Editing a nanobody against an SgcJ/EcaC family oxidoreductase

The target, an SgcJ/EcaC family oxidoreductase from Myxococcia: MTNEAKDLKAIERLREADVAASKAYDAEGLAALFTDDAVALGPGQPPVRGIAAIRAGLRRMVASLDIEVLDYKETFEETLLFGDTAVEWGRIEGTERPRGGVEVSTSRVHVMRVLRRLPDGSWRIHRTIYAPAAAQEDR

The starting nanobody, numbered sequentially along its chain: QVQLVESGGGLVQPGRSLRLSCAASGYSLRFNTVAWYRQAPGKQRELVASIDFFVITEYADSVKGRFTISRDNGKNTVYLQMNSLKPEDTAVYYCNVQYLDYWGQGTQVTVSS

Here is the predicted structure of the unmutated complex.
């Protein structure tokens, strides 16, 4: 297996861990996917800097969640490797409903992220930015 | 179909409280910054409060310490708790998914004796 093929496979494992932790509301599992000095950027808000702040934010986000995730999908249109750094962009889409409820909601965001390879060969999110994307209108 | 529906407005005396709700259908709010805006007659719409994915909040100076924005992602709903209401808080209050053209119809808040 080439070095590039090993890195792409490890990045796929990162994406799989991201999806699994997201579906499980696993704030600690999500936090583990970031580098210690990661920065998360969202629209209209200050940067969230460092793993301590990201973990705290993820814990707040998952607290009091009472939803059933019906679908959660990450689609990356492009992933570019530059040695121990990768840049990828795409979208995150999901459907969910209140637990015990019937009304389904969809979500859609665009995402761009910078990934870094760690000494053990695993990859983590170093920088991420997301932007809202409109849902497709049904007729 | 995406809809945002505000509720909880009304007529109240100064010093009282109201809790506004913004319930979304057709679109999940949890990945987005959701904001409350208000518009008084003859005035421009102004940002009141916002809450992001990480539950980080921002407030206009005129409402700090009196208003609290919160989110319940399980109910796909964002709230604005408005305490110690003043006549100058009288306005139509709107919720919005920031940077998208998703707005509610508004709910009237009137503070007078």
């Amino acid at each position: 297996m080439t070095n590039e093929a090993k890195d792409l496979k490890a990045i796929e494992r990162l994406r799989e861990a991201d999806v699994a932790a997201s579906k499980a509301y696993d704030a600690e599992g999500l936090a583990a996917l970031f580098t210690d000095d990661a920065v998360a950027l969202g629209p209209g808000q200050p940067p969230v800097r460092g793993i301590a702040a990201i973990r705290a934010g993820l814990r707040r986000m998952v607290a009091s969640l009472d939803i059933e995730v019906l679908d959660y999908k990450e689609t990356f249109e492009e992933t570019l490797l530059f040695g121990d750094t990768a840049v990828e962009w795409g979208r995150i889409e999901g459907t969910e409903r209140p637990r015990g409820g019937v009304e389904v909601s969809t979500s859609r965001v665009h995402v761009m992220r910078v990934l870094r390879r760690l000494p053990d060969g695993s990859w983590r999110i170093h920088r991420t930015i997301y932007a809202p994307a409109a849902a497709q209108e049904d007729r | 179909q995406v809809q945002l529906v505000e509720s909880g407005g009304g007529l109240v005396q100064p010093g009282r409280s109201l809790r506004l709700s913004c319930a979304a259908s057709g679109y999940s709010l949890r990945f987005n910054t959701v904001a409350w805006y208000r518009q008084a007659p003859g005035k421009q719409r102004e940002l009141v409060a916002s809450i992001d994915f990480f539950v980080i909040t921002e407030y206009a100076d005129s409402v700090k310490g009196r208003f609290t924005i919160s989110r319940d992602n399980g109910k796909n709903t964002v709230y604005l708790q408005m305490n110690s209401l003043k006549p100058e808080d009288t306005a139509v209050y709107y919720c919005n998914v920031q940077y998208l053209d998703y707005w509610g119809q508004g709910t009237q808040v009137t503070v007078s004796s």

All structures and effects described here are computed, and none was measured by experiment.

Q: Tell me plainly, does L100G in CDR3 help or harm predicted binding?

A: It harms it. The binder's Leu100 lies against the target's Pro132, Ala133 and Ala134, while the glycine mutant cannot be placed reliably. This nonpolar stretch probably needs a side chain to cover it. The starting design remains the baseline, the best so far.

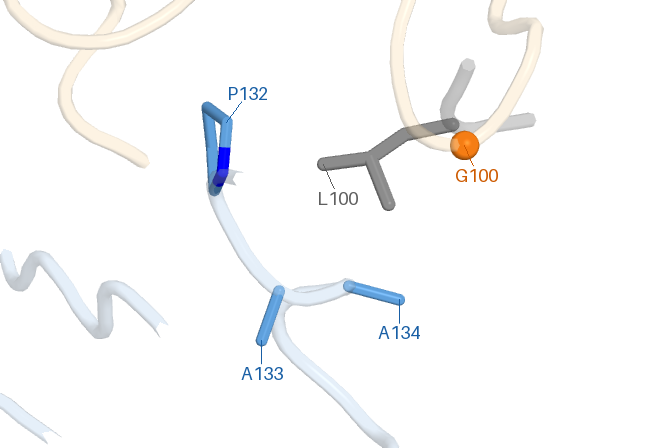
L100G beside target Pro132, Ala133 and Ala134, with the old side chain gray, the new one orange and target residues blue. Throughout, dashed lines are the polar contacts of just the one model drawn; some don't hold up in repeat predictions, and the text doesn't count them.

Q: Real talk, is G26L in CDR1 bad news for binding?

A: No, good news: predicted binding rises. The binder's Gly26 already hydrogen bonds to target Thr106, and Leu26 adds backbone-to-backbone pairing with that strand residue. Binder Phe31 also reaches target Val109, and binder Asn73 bonds to target Ser64. The gain may come from how the loop settles more than from leucine itself. This mutant becomes the baseline.

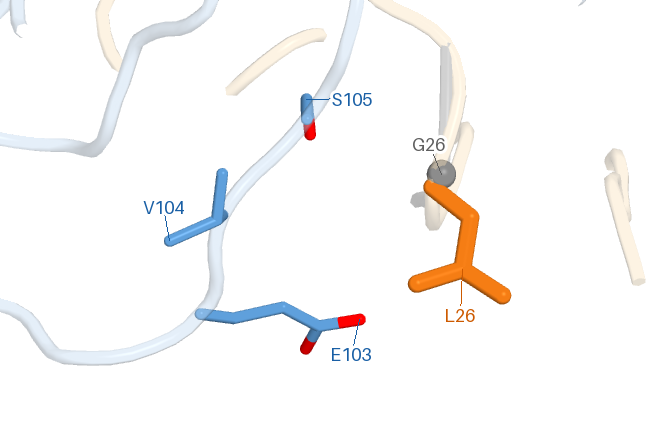
G26L with target Glu103, Val104 and Ser105.

Q: For L100D in CDR3, which way does predicted binding move?

A: Sharply downward. Binder Leu100's contacts with target Pro132, Ala133 and Ala134 give way to an uncertain binding position. Burying a charge against proline and alanines is costly, which may explain why aspartate fares so poorly.

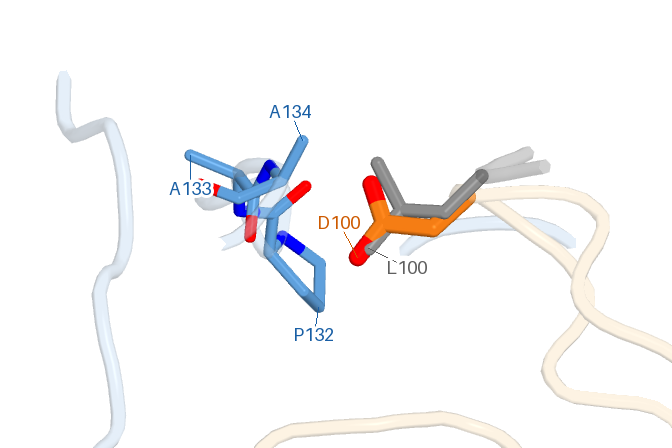
L100D with target Pro132, Ala133 and Ala134.

Q: Does F53S in CDR2 help or harm predicted binding?

A: It helps. The binder's Phe53 rests against target Met61, whereas Ser53 hydrogen bonds to target Tyr130. Neighboring binder Phe54 takes over Met61 while leaving target Ala40, and the recent contacts with target Val109 and Ser64 lapse. The small hydroxyl seems to add a polar bond without leaving the methionine bare. This is the new baseline.

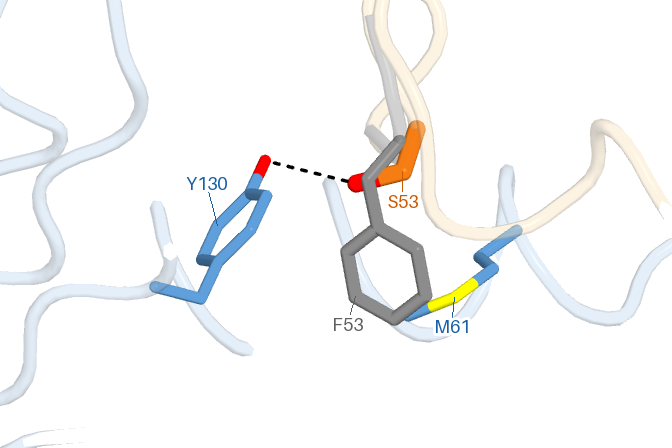
F53S with target Met61 and Tyr130.

Q: Is L26G+S28A+I56M+L100V, spanning all three CDRs, bad news?

A: No, predicted binding improves. In CDR1, Gly26 gives up leucine's contacts with target Glu103 but stays bonded to target Thr106. Ala28 loses serine's hydrogen bond to target Glu96 and contact with target Ser107, yet still touches Glu96 and pairs with Thr106.

Binder position 56 only grazes the target before and after, and binder Val100 covers target Ala133 and Ala134. Binder Asn32 now meets target Pro132, and binder Phe31 moves from target Tyr72 to Val109. No single edit can be credited. All four enter the baseline, undoing G26L.

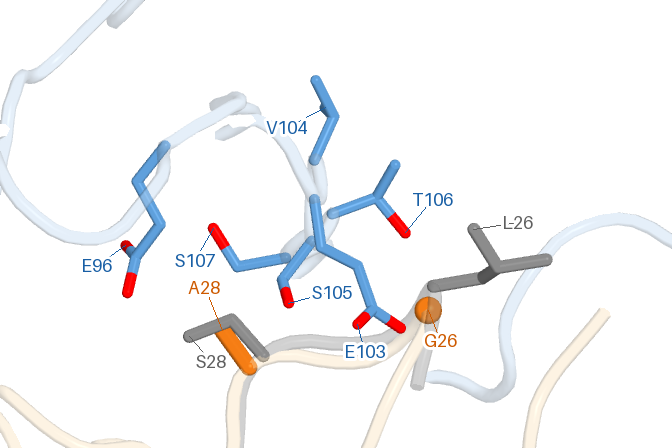
L26G and S28A with target Glu96 and the stretch from Glu103 to Ser107.

Q: In which direction does Y27S in CDR1 send predicted binding?

A: Steeply downward. The binder's Tyr27 bonds to the backbone of target Ala133 and lies along Ala134 and Ala135. Ser27 bonds to the target's Thr106 backbone instead, and binder Val100 loses target Ala133. Serine appears too short to hold the alanine loop.

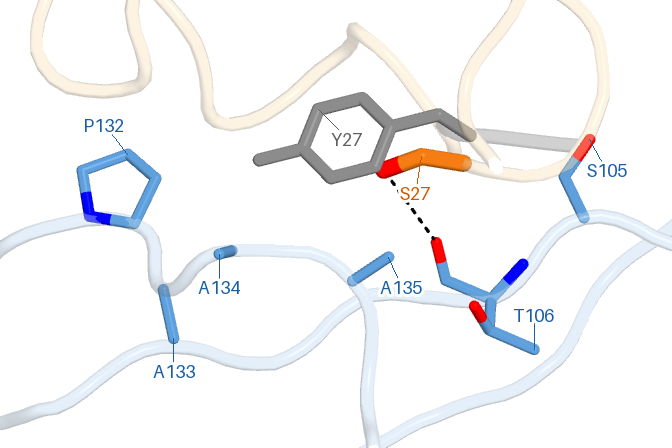
Y27S with target Ser105, Thr106 and Pro132 through Ala135.

Q: Plainly, does A28N in CDR1 help or harm?

A: It harms predicted binding greatly. The binder's Asn28 gains hydrogen bonds to target Glu96 and Ser105, but the backbone bonds from binder positions 26 and 28 to target Thr106 disappear. The larger side chain probably pushes the loop off the strand, and its new bonds do not compensate.

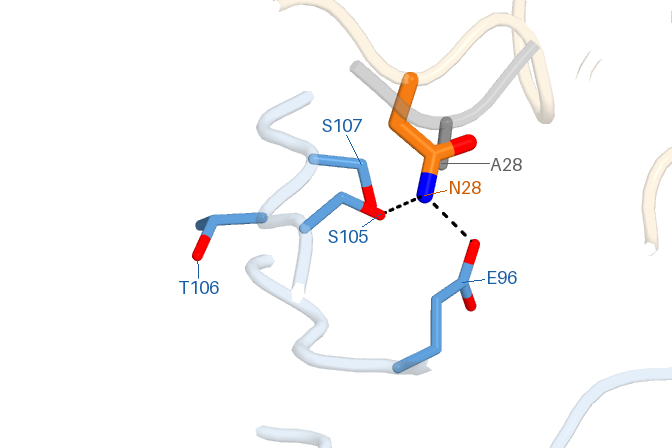
A28N with target Glu96, Ser105, Thr106 and Ser107.

Q: Real talk, is N32Q+V55G+M56I+V100G, across the three CDRs, bad news?

A: Yes, predicted binding suffers badly. In the baseline, binder Asn32 touches target Pro132, Val55 and more faintly Met56 meet target Arg60, and Val100 covers the target's alanine loop. The mutant has no dependable fit. Glycine at 100 hurt earlier and is a suspect, but the blame cannot be divided.

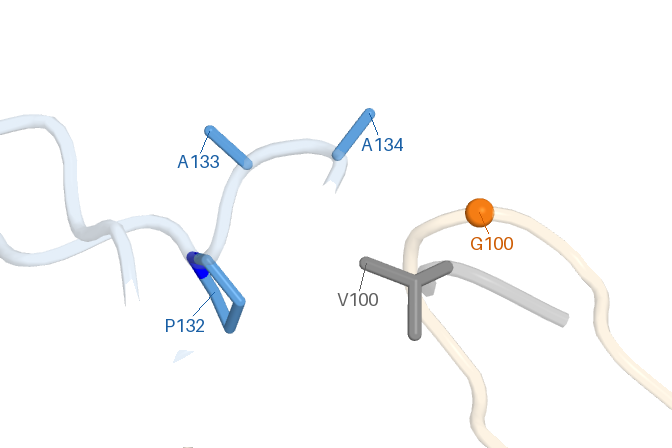
V100G with target Pro132, Ala133 and Ala134.

Q: For G26F+S53R+F54L+Y99G, again in all three CDRs, which way does predicted binding go?

A: Far downward, with no trustworthy model of the complex. The edits disturb binder Gly26 at target Thr106, Ser53's bonds to target Gln45 and Tyr130, Phe54's seat among target Val48, Gly57, Leu58 and Met61, and Tyr99's contacts with target Pro43 and Ala131. Any of these could be responsible.

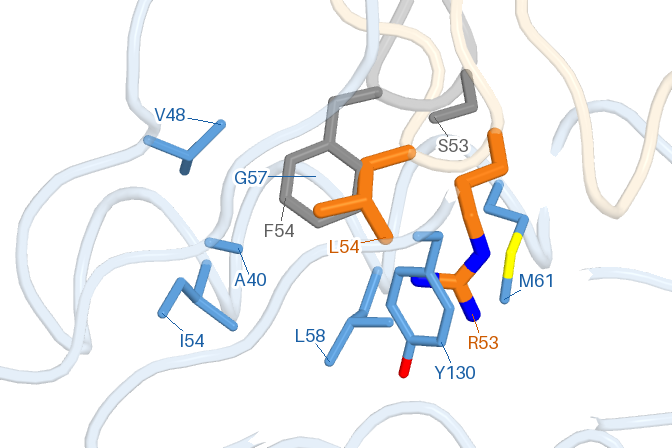
F54L and S53R with target Ala40, Val48, Ile54, Gly57, Leu58, Met61 and Tyr130.

Q: Tell me plainly, does R30Y in CDR1 help or harm?

A: It does heavy harm to predicted binding. The binder's Arg30 touches target Ile67 and forms a salt bridge with Glu96. Tyr30 reaches further, to target Met61, Leu65 and Ser107, and hydrogen bonds to Glu96. However, the charge pairing is gone, as are binder Gly26's bonds to target Thr106. Those apparently matter more than broad contact.

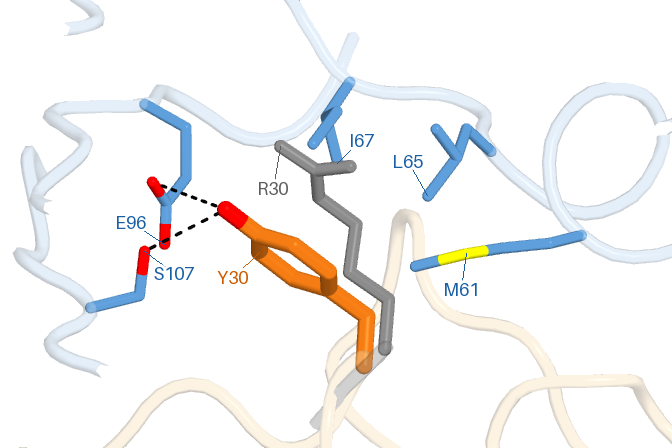
R30Y with target Met61, Leu65, Ile67, Glu96 and Ser107.

Q: Is Y99I in CDR3 bad news for binding?

A: No, it's neutral news in the prediction. The binder's Ile99 keeps tyrosine's contact with target Pro43 and drops Ala131, while binder Val100 picks up target Pro132. Nonpolar bulk seems sufficient here, even without a ring. The baseline keeps Tyr99.

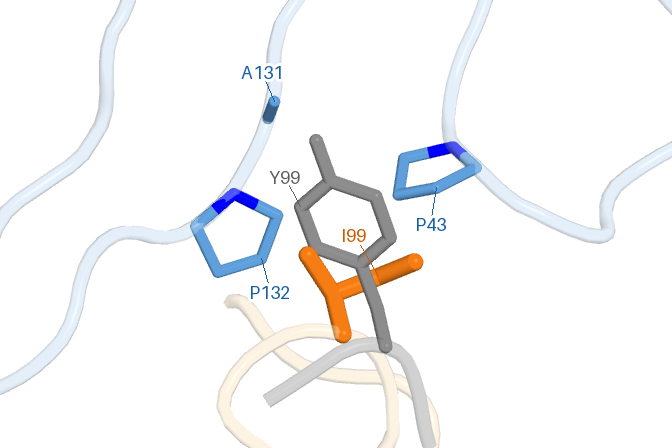
Y99I with target Pro43, Ala131 and Pro132.

Q: Which direction does predicted binding take with Y102H in CDR3?

A: Strongly downward. The binder's Tyr102 leans on target Ala134 and hydrogen bonds to the Ala135 backbone, whereas His102 holds no lasting contact. Histidine is shorter and more polar, and probably cannot span the same gap.

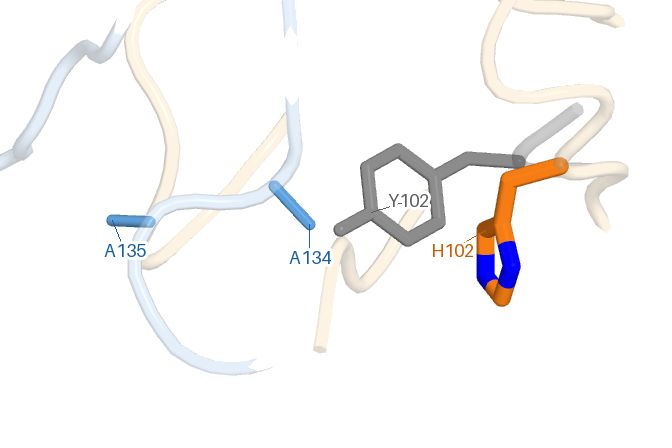
Y102H with target Ala134 and Ala135.

Q: Does Y27W in CDR1 help or harm predicted binding?

A: It harms it. The binder's Trp27 still touches target Ala134 but loses Ala135 and the bond to the Ala133 backbone. Binder Tyr102 also slips off Ala134, and binder Phe31 off target Val109. Taken with the serine result, this suggests the site needs both a ring and a well-placed hydroxyl.

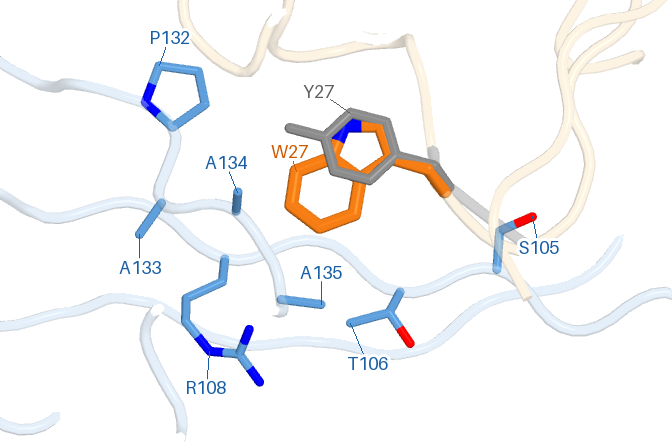
Y27W with target Ser105, Thr106, Arg108 and Pro132 through Ala135.

Q: Real talk, is F54W in CDR2 bad news?

A: No, predicted binding is about level. The binder's Trp54 keeps phenylalanine's contacts with target Val48, Gly57, Leu58 and Met61 and its backbone bond to Arg60. It also touches target Ala40 and Ile54 and bonds to Gln45 and Tyr130. The pocket seems to accept either ring, though the contacts do not explain why these additions bring no gain. The baseline keeps Phe54.

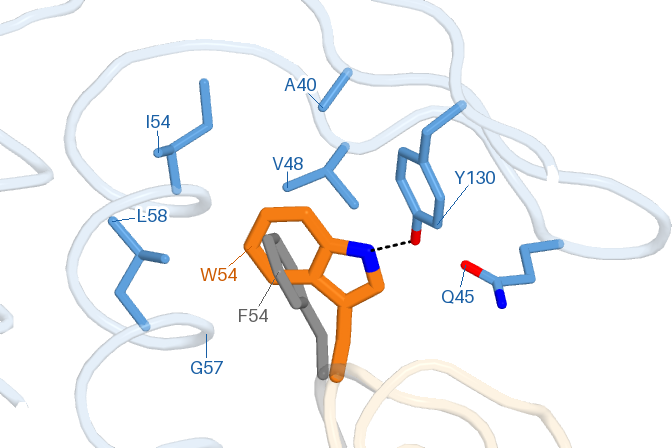
F54W with target Ala40, Gln45, Val48, Ile54, Gly57, Leu58 and Tyr130.

Q: For F31S in CDR1, what is the direction of any predicted change?

A: Downward, by a wide margin. The binder's Phe31 sits against Ser107 and Val109 on the target's strand, and with serine the model finds no convincing arrangement. Losing the ring likely leaves a nonpolar gap that a small polar group cannot fill.

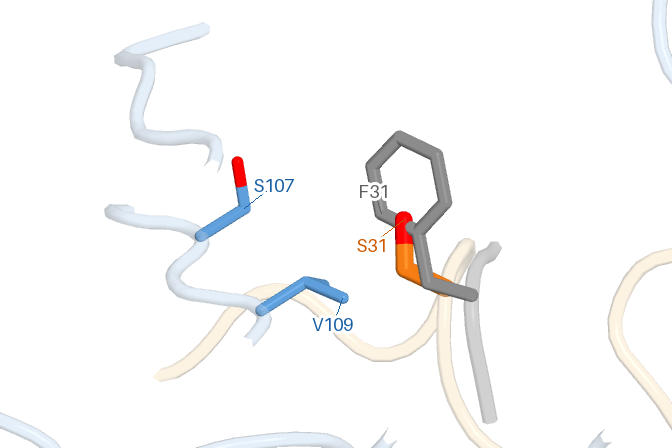
F31S with target Ser107 and Val109.

Q: Tell me plainly, does V55D in CDR2 help or harm?

A: It harms predicted binding severely. Binder Val55 and Asp55 both touch Arg60 on the target's helix, and aspartate forms no salt bridge with it. The contacts leave the drop unexplained, though stripping water from an unpaired charge is a possible cost.

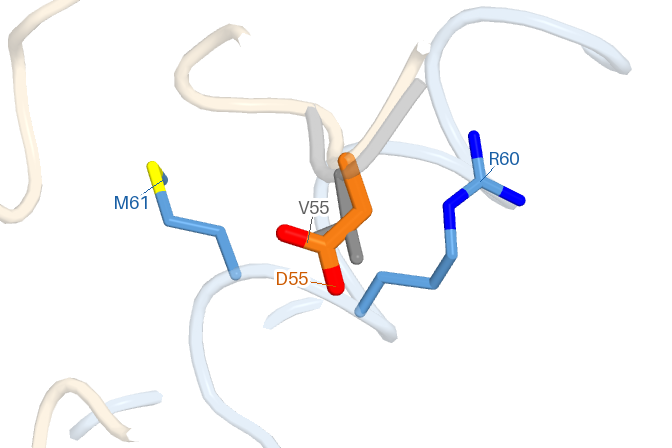
V55D with target Arg60 and Met61.

Q: Is N32L in CDR1 bad news for binding?

A: Yes, predicted binding falls a long way. The binder's Leu32 touches target Pro132 just as asparagine does, but its surroundings shift. Binder Tyr99 and Val100 move onto Pro132, while Tyr27 loses target Ala134, Phe31 loses target Val109 and Val100 loses target Ala133. Asparagine may help hold these neighbors in position.

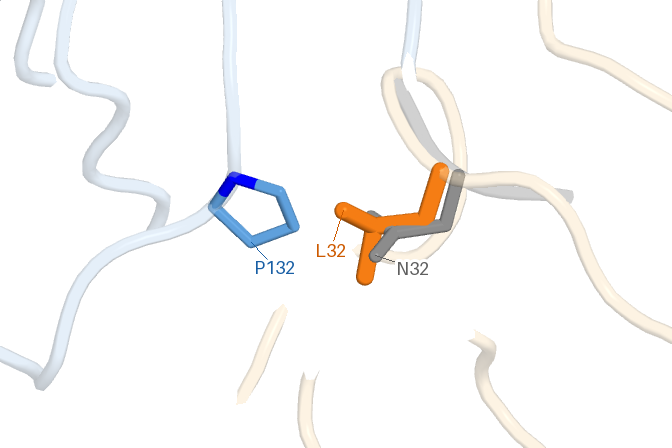
N32L with target Pro132.

Q: Which way does A28R in CDR1 move predicted binding?

A: Sharply downward. Binder Ala28 fits against target Glu96 and pairs with the Thr106 backbone, while the arginine mutant cannot be positioned with confidence. Despite the nearby negative charge, arginine is probably too large, as asparagine seemed to be. The baseline stands.

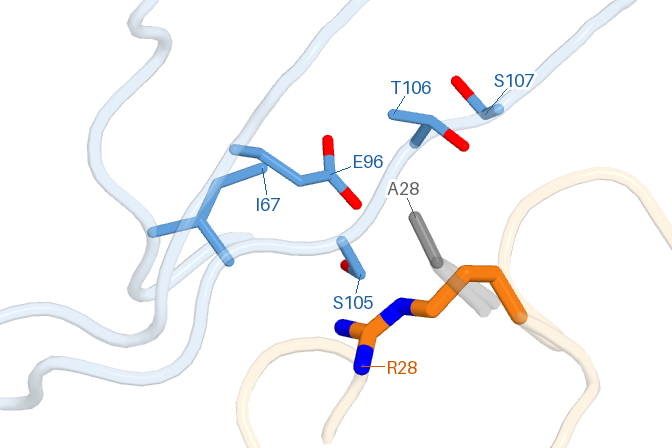
A28R with target Ile67, Glu96, Ser105, Thr106 and Ser107.

The best design overall carries S28A+F53S+I56M+L100V. It is predicted to bind far better than the start, with moderate confidence in its modelled interface.

Its sequence is: QVQLVESGGGLVQPGRSLRLSCAASGYALRFNTVAWYRQAPGKQRELVASIDSFVMTEYADSVKGRFTISRDNGKNTVYLQMNSLKPEDTAVYYCNVQYVDYWGQGTQVTVSS

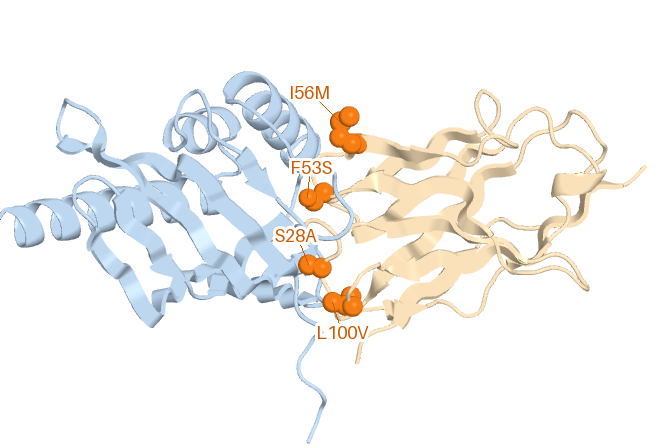
The whole final complex, with the target pale blue, the binder pale orange and side chains that differ from the start shown as orange spheres.

What does this target want from a binder? In CDR1, the predictions favor backbone pairing with target Thr106, a small residue at binder position 28, and binder Arg30 opposite target Glu96. They also favor binder Phe31 against the target's strand and Asn32 beside target Pro132.

The target's alanine loop is best served in these models by binder Tyr27 and Tyr102, each offering a ring and a hydrogen bond, and by leucine or valine at 100. Binder position 99 accepts tyrosine or isoleucine. In CDR2, the predictions favor serine at 53 near target Tyr130, phenylalanine or tryptophan at 54 in the nonpolar pocket, and valine at 55.

They argue against bulk at binder position 28, aspartate at 55 or 100, glycine at 100, and shrinking the aromatics at 27, 31 or 102. Extra side-chain contacts are a poor trade in these models when they cost the backbone bonds to target Thr106.